The target was a winged helix DNA-binding protein from Rhodobacterales.

Target sequence: MTDDHNLQAILPEPTNEPVEVSLDEFELALIRAYNGLDRWQQQSVALMSETPLSGAEGALLRIIRLHDRPKSIKELARLTNRDDIPNIQYSLRKLAAAGLVSKSGSGRTGVNYTTTQDGVRLTDEIAMNRRSQLIALLLEFGNIEADLEVGQALLNKMTSAFEETVREIAARR

Starting minibinder: SELEEKLRRRKEKLAAILRLMAKVAAQLAAAGGGGMSEEEKKEFKEFYARLVERAKKIIKRIKELEEEVEEEEEEE

Folding the sequences together gives this model.
Amino acid sequence: MTDDHNLQAILPEPTNEPVEVSLDEFELALIRAYNGLDRWQQQSVALMSETPLSGAEGALLRIIRLHDRPKSIKELARLTNRDDIPNIQYSLRKLAAAGLVSKSGSGRTGVNYTTTQDGVRLTDEIAMNRRSQLIALLLEFGNIEADLEVGQALLNKMTSAFEETVREIAARR
Amino acid sequence: SELEEKLRRRKEKLAAILRLMAKVAAQLAAAGGGGMSEEEKKEFKEFYARLVERAKKIIKRIKELEEEVEEEEEEE
């Protein structure tokens, strides 16, 4: 007889619930995929530009270019699901100093950002690198378009669930 | 040294650009297989031309850095 059996009986068992295991595995996969995407974006910018930008700054530049229309800081935060406005502001100042975006508007219309001609060229080169390397590889997997659509739908559900439960946590304060 | 580290980084970037150029050329050569429209072929050709110009600029910078490294070594 040993006390080890009694100590083990007191300690909670690890969960075996299938959804909890699946969520744990999904969250790890999401972290790994995000870090891979972030590194890919940073490396793609570094290949096509002399400006040292983070992956997040490269992503921001591409989102500013999206649909070729001006975007405010508020819209950029919404599109990226970011709430760290001071960091977004810092990144925008860096992109502007590098000549990749321009700031326009004031007063009633508010401040908006657009890509400059240099920003358009850089984002075009990044897009072509992505087509040549990443997209070409993904197409070798077969059925990748359907997989991307399913993945997007799942990520949208997960984003909604995270945001709703975060709001519930904050409301209990 | 700082110059030698700059030279190493430029050489690494050149190698990456040259590998990308080879990949784009191979993709253009395979385009008869139906994987690329005429507009896509035009975009890839233009991209290849821009990569060539980028490689030329990096090569010029490497030659400049190699001269600076040699001058640094001769002063010792």

All structures and binding changes described here were predicted by computation, not measured.

## Variant 1: an aromatic pair

K23Q+F44W+F47I+R50K altered the binder's F44, which lay against target M128, R131 and S132, and F47, which covered target M48, M128 and N129. Binder K23 had grazed target S132 and Q133, while R50 paired with target E125. The predicted outcome for engagement of the target was a large loss. No reliable pose emerged, so disrupted aromatic packing was only a possible cause. The starting design remained the incumbent.

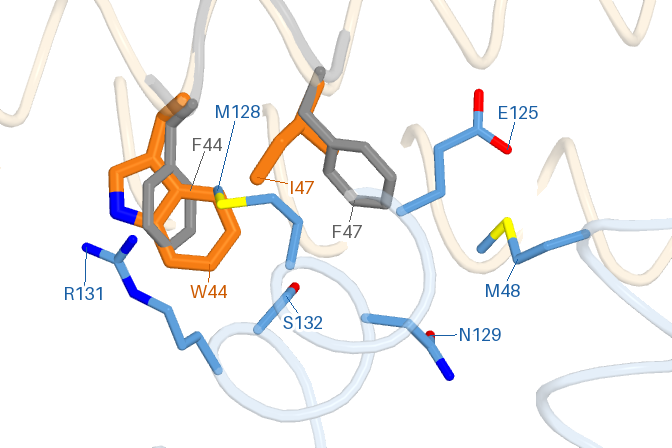
F47I and F44W laid onto the earlier design's pose near target M48, M128 and S132, with old side chains gray, new ones orange and target residues blue. These views use one predicted model apiece and draw its polar contacts as dashes; the discussion ignores those that don't recur across predictions.

## Variant 2: charges and ring size

K13R+E40G+E43A+F47W enlarged binder F47 and removed the acids paired with target R131. Binder K13 had touched target L47, paired with E50 and hydrogen-bonded to the backbone of A46 and S49. In the model, the set seemed to hurt binding badly. R13 kept the salt bridge but shifted its backbone bonding to target L47, and W47 additionally reached target E125 and S132. Neither G40 nor A43 engaged R131, a loss that wider packing may not have repaid.

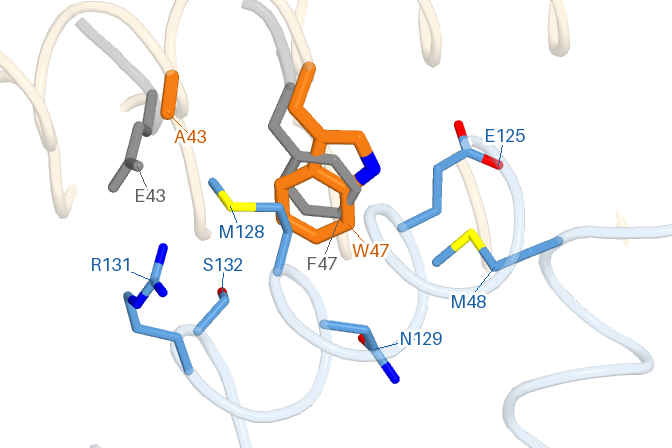
F47W and E43A beside target M48, M128 and R131.

## Variant 3: rings for arginines

R10Y+V24H+F47I+R54W replaced binder R10, paired with target E50; V24, which brushed target S132; F47; and R54, which held target M48 by packing and backbone bonding while pairing with E125. When this variant was modeled, the complex was strongly destabilized. It could not be placed with confidence, though losing the arginines' charges and the F47 ring plausibly contributed.

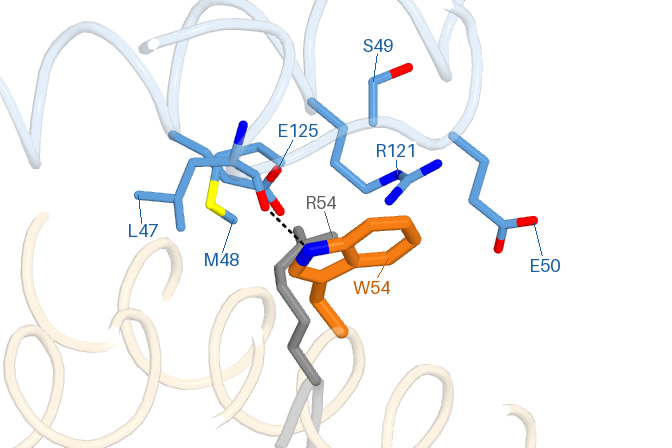
R54W near target M48 and E125.

## Variant 4: shorter side chains

E40D+K42A+R54K+K60A shortened binder E40, the partner of target R131, and R54, the partner of target M48 and E125. Binder K42 and K60 had made no lasting contact. In summary, the prediction was an improvement, and this variant became the incumbent. D40 and K54 preserved their predecessors' charges and interactions, while the alanines stayed off the target. The contacts therefore did not explain the gain, and no single replacement could be credited.

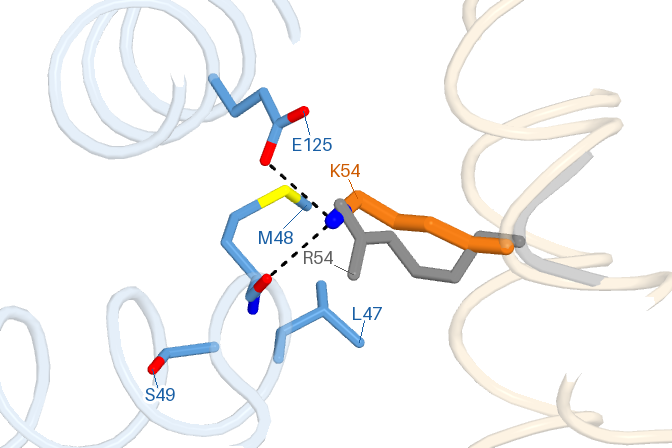
R54K beside target M48 and E125.

## Variant 5: neutral substitutes

K13Y+L20I+D40G+R50I changed binder K13, by the target's A46–E50 stretch; L20, against target Q133; D40, paired with target R131; and R50, against target R121 and E125. The short version was that binding would likely be much worse. Y13 and I20 both touched target L47, and I50 rested on E125, but these positions no longer formed salt bridges. Binder Q27 also lost a hydrogen bond to target S132. Nonpolar contact apparently substituted poorly for polar pairing.

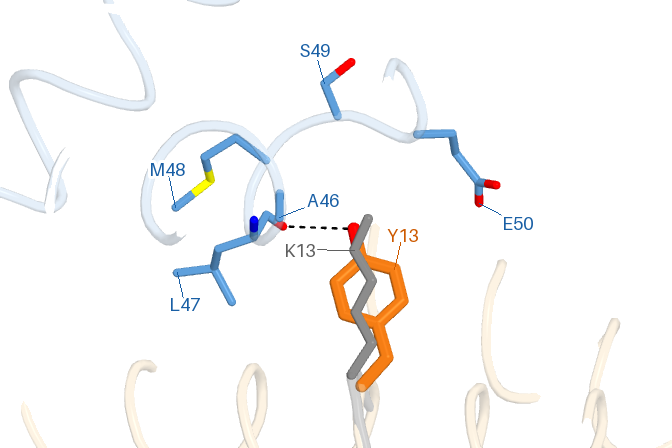
K13Y beside target A46, L47, S49 and E50.

## Variant 6: a charge reversal

In E43R+F44L+K54A, binder E43 and F44 had both met target M128 and R131, while K54 held target M48 and E125. The combination was a large predicted loss for binding. R43 brought a positive charge close to target R131, L44 retained only M128, and A54 made no steady contact. Repulsion, thinner packing and the missing lysine could each have contributed.

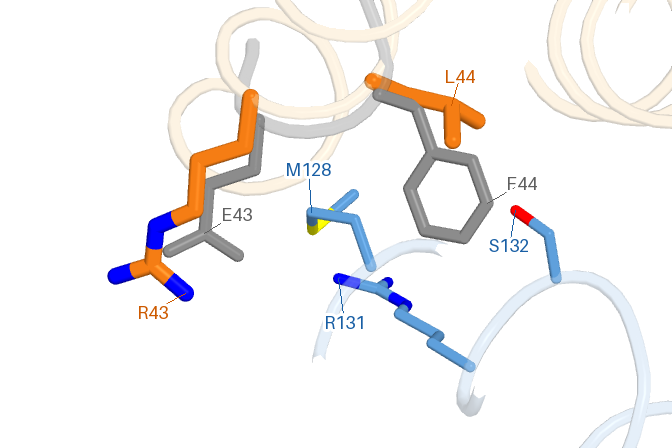
F44L and E43R facing target M128, R131 and S132.

## Variant 7: bulk and a proline

Q27M+D40P+R50W+L51Y replaced binder Q27, which hydrogen-bonded to the side chain and backbone of target S132, and L51, which leaned on target M48. D40 and R50 had paired with target R131 and E125, respectively. The computed outcome for target engagement was a severe loss. No trustworthy pose was available to explain it. Methionine could not have reproduced glutamine's hydrogen bonding, and the larger rings might have crowded the interface.

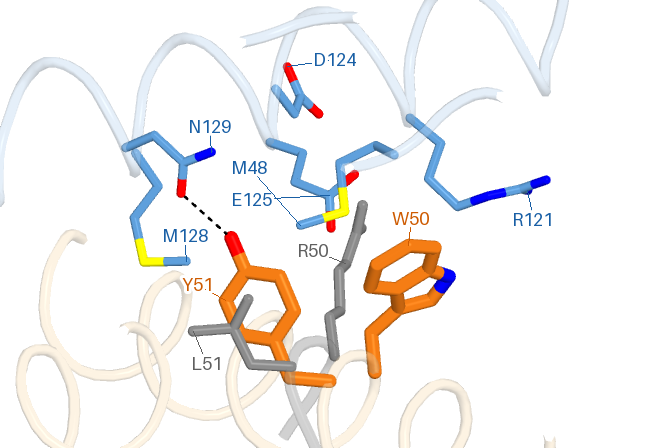
R50W and L51Y near target M48, R121 and E125.

## Variant 8: around target R131

A16V+D40S+E43D changed binder A16, which skimmed target L47, and the acids paired with target R131. On prediction, the set seemed roughly binding-neutral, and it was not carried forward. V16 settled against L47, S40 hydrogen-bonded to R131, and D43 kept its salt bridge and its contact with target M128. The arginine apparently tolerated a neutral polar partner while an acid remained nearby, although the valine might have offset a cost.

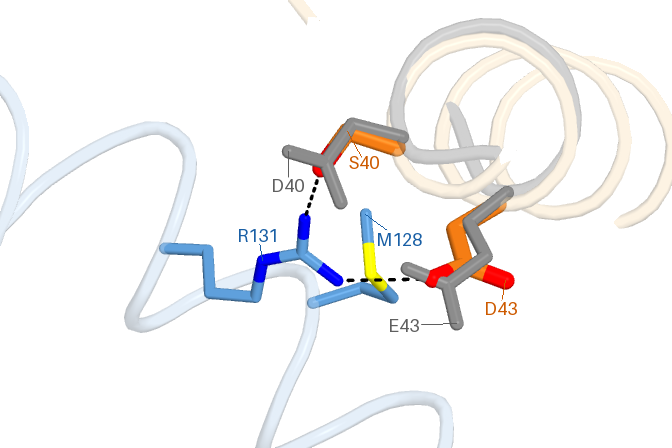
E43D and D40S beside target M128 and R131.

## Variant 9: hydroxyl groups

A16T+V24Y+F47T altered the binder's light contacts with target L47 and S132, along with F47, now spread across target M48, E125, M128 and N129. Once modeled, the complex was greatly destabilized. Its geometry was too uncertain to assign contacts, but threonine was probably too small and polar to cover the surface beneath the phenyl ring.

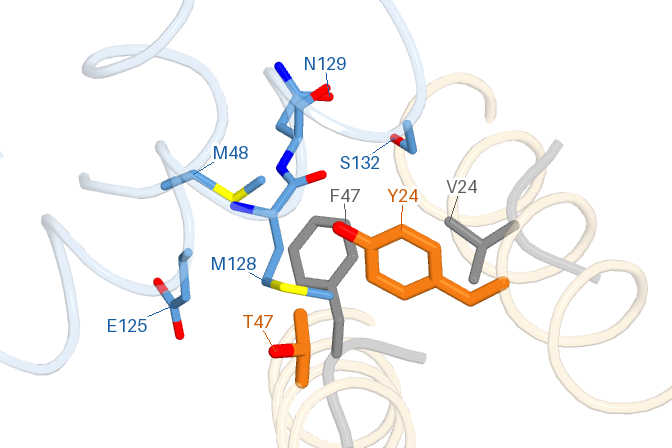
F47T and V24Y near target M48, M128 and S132.

## Variant 10: less positive charge

R10L+K23E+D40E+K54M lengthened binder D40 beside target R131 and replaced K23, which rested on target Q133. Binder R10 and K54 had paired with target E50 and E125, respectively. The prediction amounted to a major setback. L10 lost steady contact, while E23 and E40 only grazed the target. M54 still lay against target M48 but offered neither a backbone hydrogen bond nor a salt bridge, suggesting that lysine's charged tip mattered beyond its hydrocarbon stem.

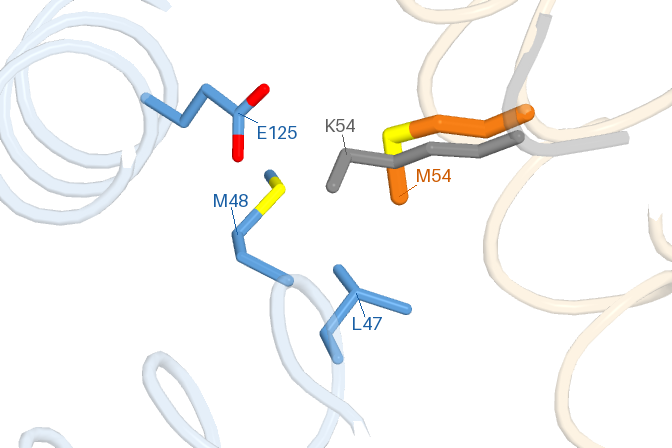
K54M beside target L47, M48 and E125.

## Variant 11: moving a phenylalanine

R10G+E43D+F44L+K54F revisited binder R10 and K54, the partners of target E50 and E125, together with E43 and F44 over target M128 and R131. In short, far weaker binding was expected. G10 disengaged, L44 scarcely reached the target, and F54 touched target M48 and E125 without polar bonds. D43 lacked the salt bridge it had made in variant 8, so the shorter acid's reach probably depended on its neighbors.

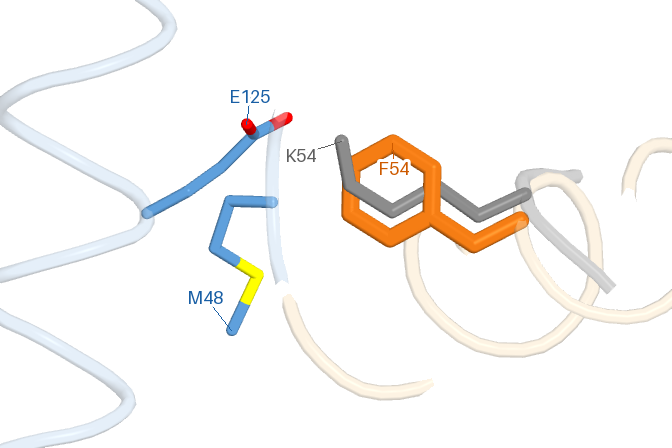
K54F beside target M48 and E125.

## Variant 12: beside the target loop

K13Q+A16G+K57R replaced binder K13, which paired with target E50 and bonded to the backbone of A46 and S49. Binder A16 had brushed target L47, and K57 had no steady partner. The set was a predicted gain for binding and became the incumbent.

Q13 gave up the salt bridge but hydrogen-bonded to the backbone of target A46, L47 and S49, while G16 and R57 added no contacts. Binder R9 now met target P52, R10 bonded to the backbone of target E50, and L20 reached target N129, although E43 left target M128 and F47 left target E125. An amide may have suited the backbone exposed where the target helix gave way to a loop, but its contribution was not isolated.

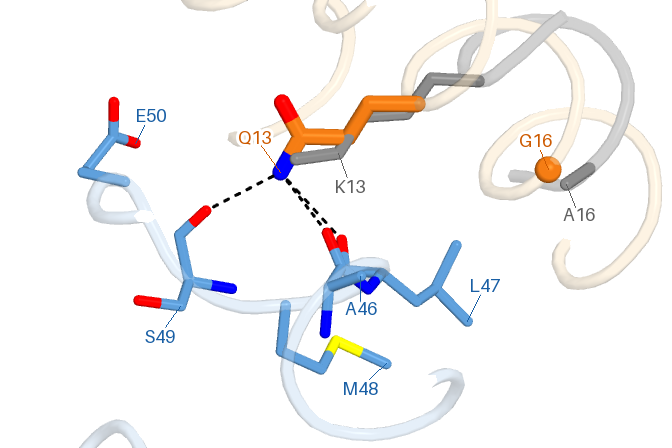
K13Q and A16G beside target A46, L47, S49 and E50.

## Variant 13: branched side chains

R9H+L20I+K23I+F44L changed binder R9 on target P52, L20 and K23 on target Q133, and F44 on target M128, R131 and S132. The predicted outcome for engagement was a loss. The isoleucines kept contact with Q133, but H9 left P52 and L44 merely skimmed S132. Binder R10 lost its salt bridge, and Q27 lost part of its hold on S132. Added packing by binder E43 and R50 apparently did not compensate.

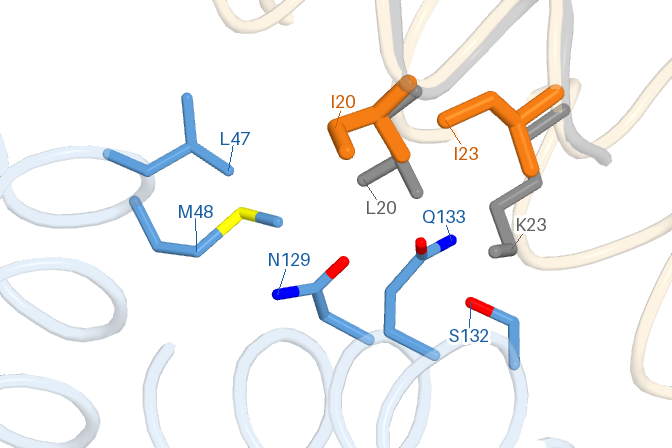
L20I and K23I near target N129, S132 and Q133.

## Variant 14: larger nonpolar groups

L20M+V24F+E43N+L51M replaced binder L20, against target N129 and Q133, and E43, paired with target R131. Binder V24 and L51 had only brushed target S132 and M48, respectively. As computed, the set seemed to hurt binding severely. M20, F24 and M51 all found new packing, and binder R61 paired with target E50. However, N43 made no salt bridge, and binder R9, R10 and Q13 lost contacts with the target loop. The added bulk may have shifted how the helices sat.

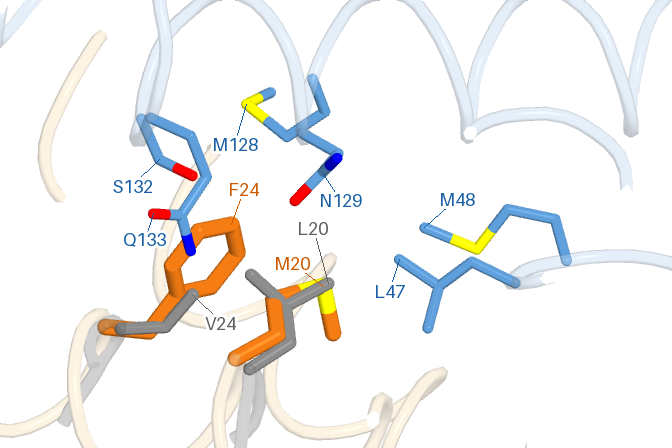
L20M and V24F near target M48, M128, N129 and S132.

## Variant 15: methionine for a ring

K23Q+F47M+R50K changed binder K23 on target Q133, F47 over target M48, M128 and N129, and R50, now near the similarly charged target R121. When these replacements were modeled, the complex was markedly destabilized. Q23 hydrogen-bonded to Q133 and K50 touched M128, but M47 left M48 and N129 and reached toward target R131. Despite new contacts elsewhere, binder F44 and Q27 lost some of theirs. A flexible chain perhaps failed to organize this region as the flat ring had.

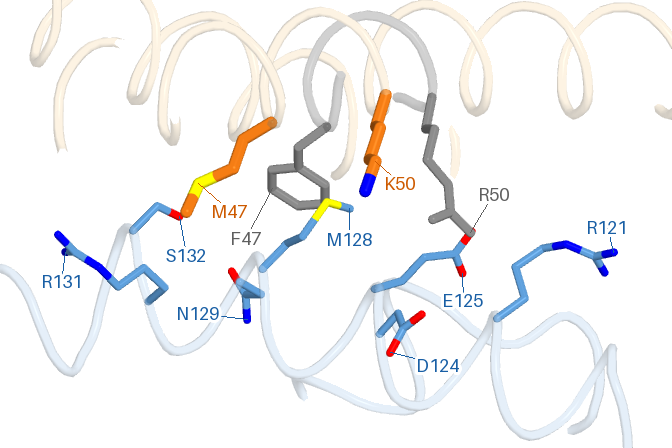
F47M and R50K near target R121, M128, N129 and R131.

## Variant 16: an amide for an acid

L28V+E43Q+E67I neutralized binder E43, a partner of target R131, and changed L28 and E67, which had no lasting target contact. In sum, the predicted change was about neutral, and the incumbent stayed. Q43 hydrogen-bonded to R131 while D40 remained, echoing variant 8, and V28 and I67 stayed clear of the target. Binder F47 regained target E125, possibly balancing lost contacts with the target loop.

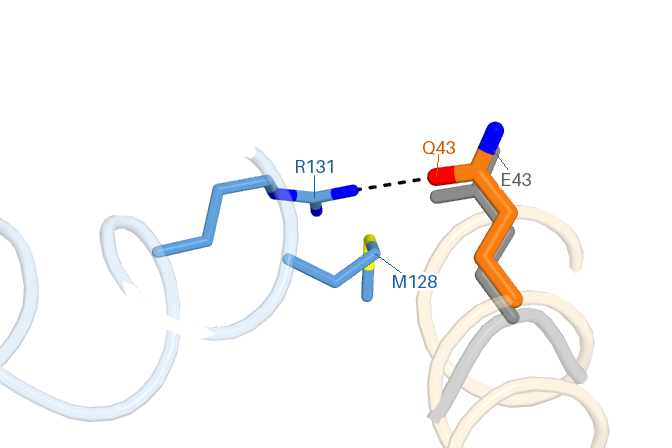
E43Q beside target M128 and R131.

## What the predictions favored

The best design was variant 12, which carried K13Q+A16G+E40D+K42A+R54K+K57R+K60A relative to the start and had a confidently predicted interface.

Final sequence: SELEEKLRRRKEQLAGILRLMAKVAAQLAAAGGGGMSEEDKAEFKEFYARLVEKAKRIIARIKELEEEVEEEEEEE

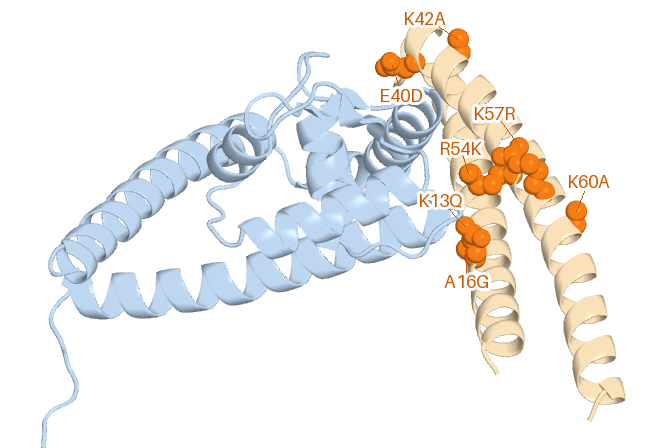
The final complex, with the target pale blue, the binder pale orange and side chains that differ from the start as orange spheres.

The predictions favored phenylalanines at binder positions 44 and 47, covering the target surface around M128 and M48. Flanking them, they favored a basic residue at 54 for target E125 and the M48 backbone, and acids at 40 and 43 for target R131, where either could apparently become a neutral hydrogen-bonding residue. On the binder's first helix, the preferred arrangement placed R9, R10 and Q13 along target A46–P52, I17 on target L47, L20 and K23 on target Q133, and Q27 in hydrogen-bonding reach of target S132.

The predictions disfavored sets that replaced either phenylalanine, removed the charge at 10 or 54, put a positive charge beside target R131, or introduced a ring at 24. Because replacements always came in groups, these preferences remained inferences, but extra nonpolar contact repeatedly failed to make up for lost polar pairing.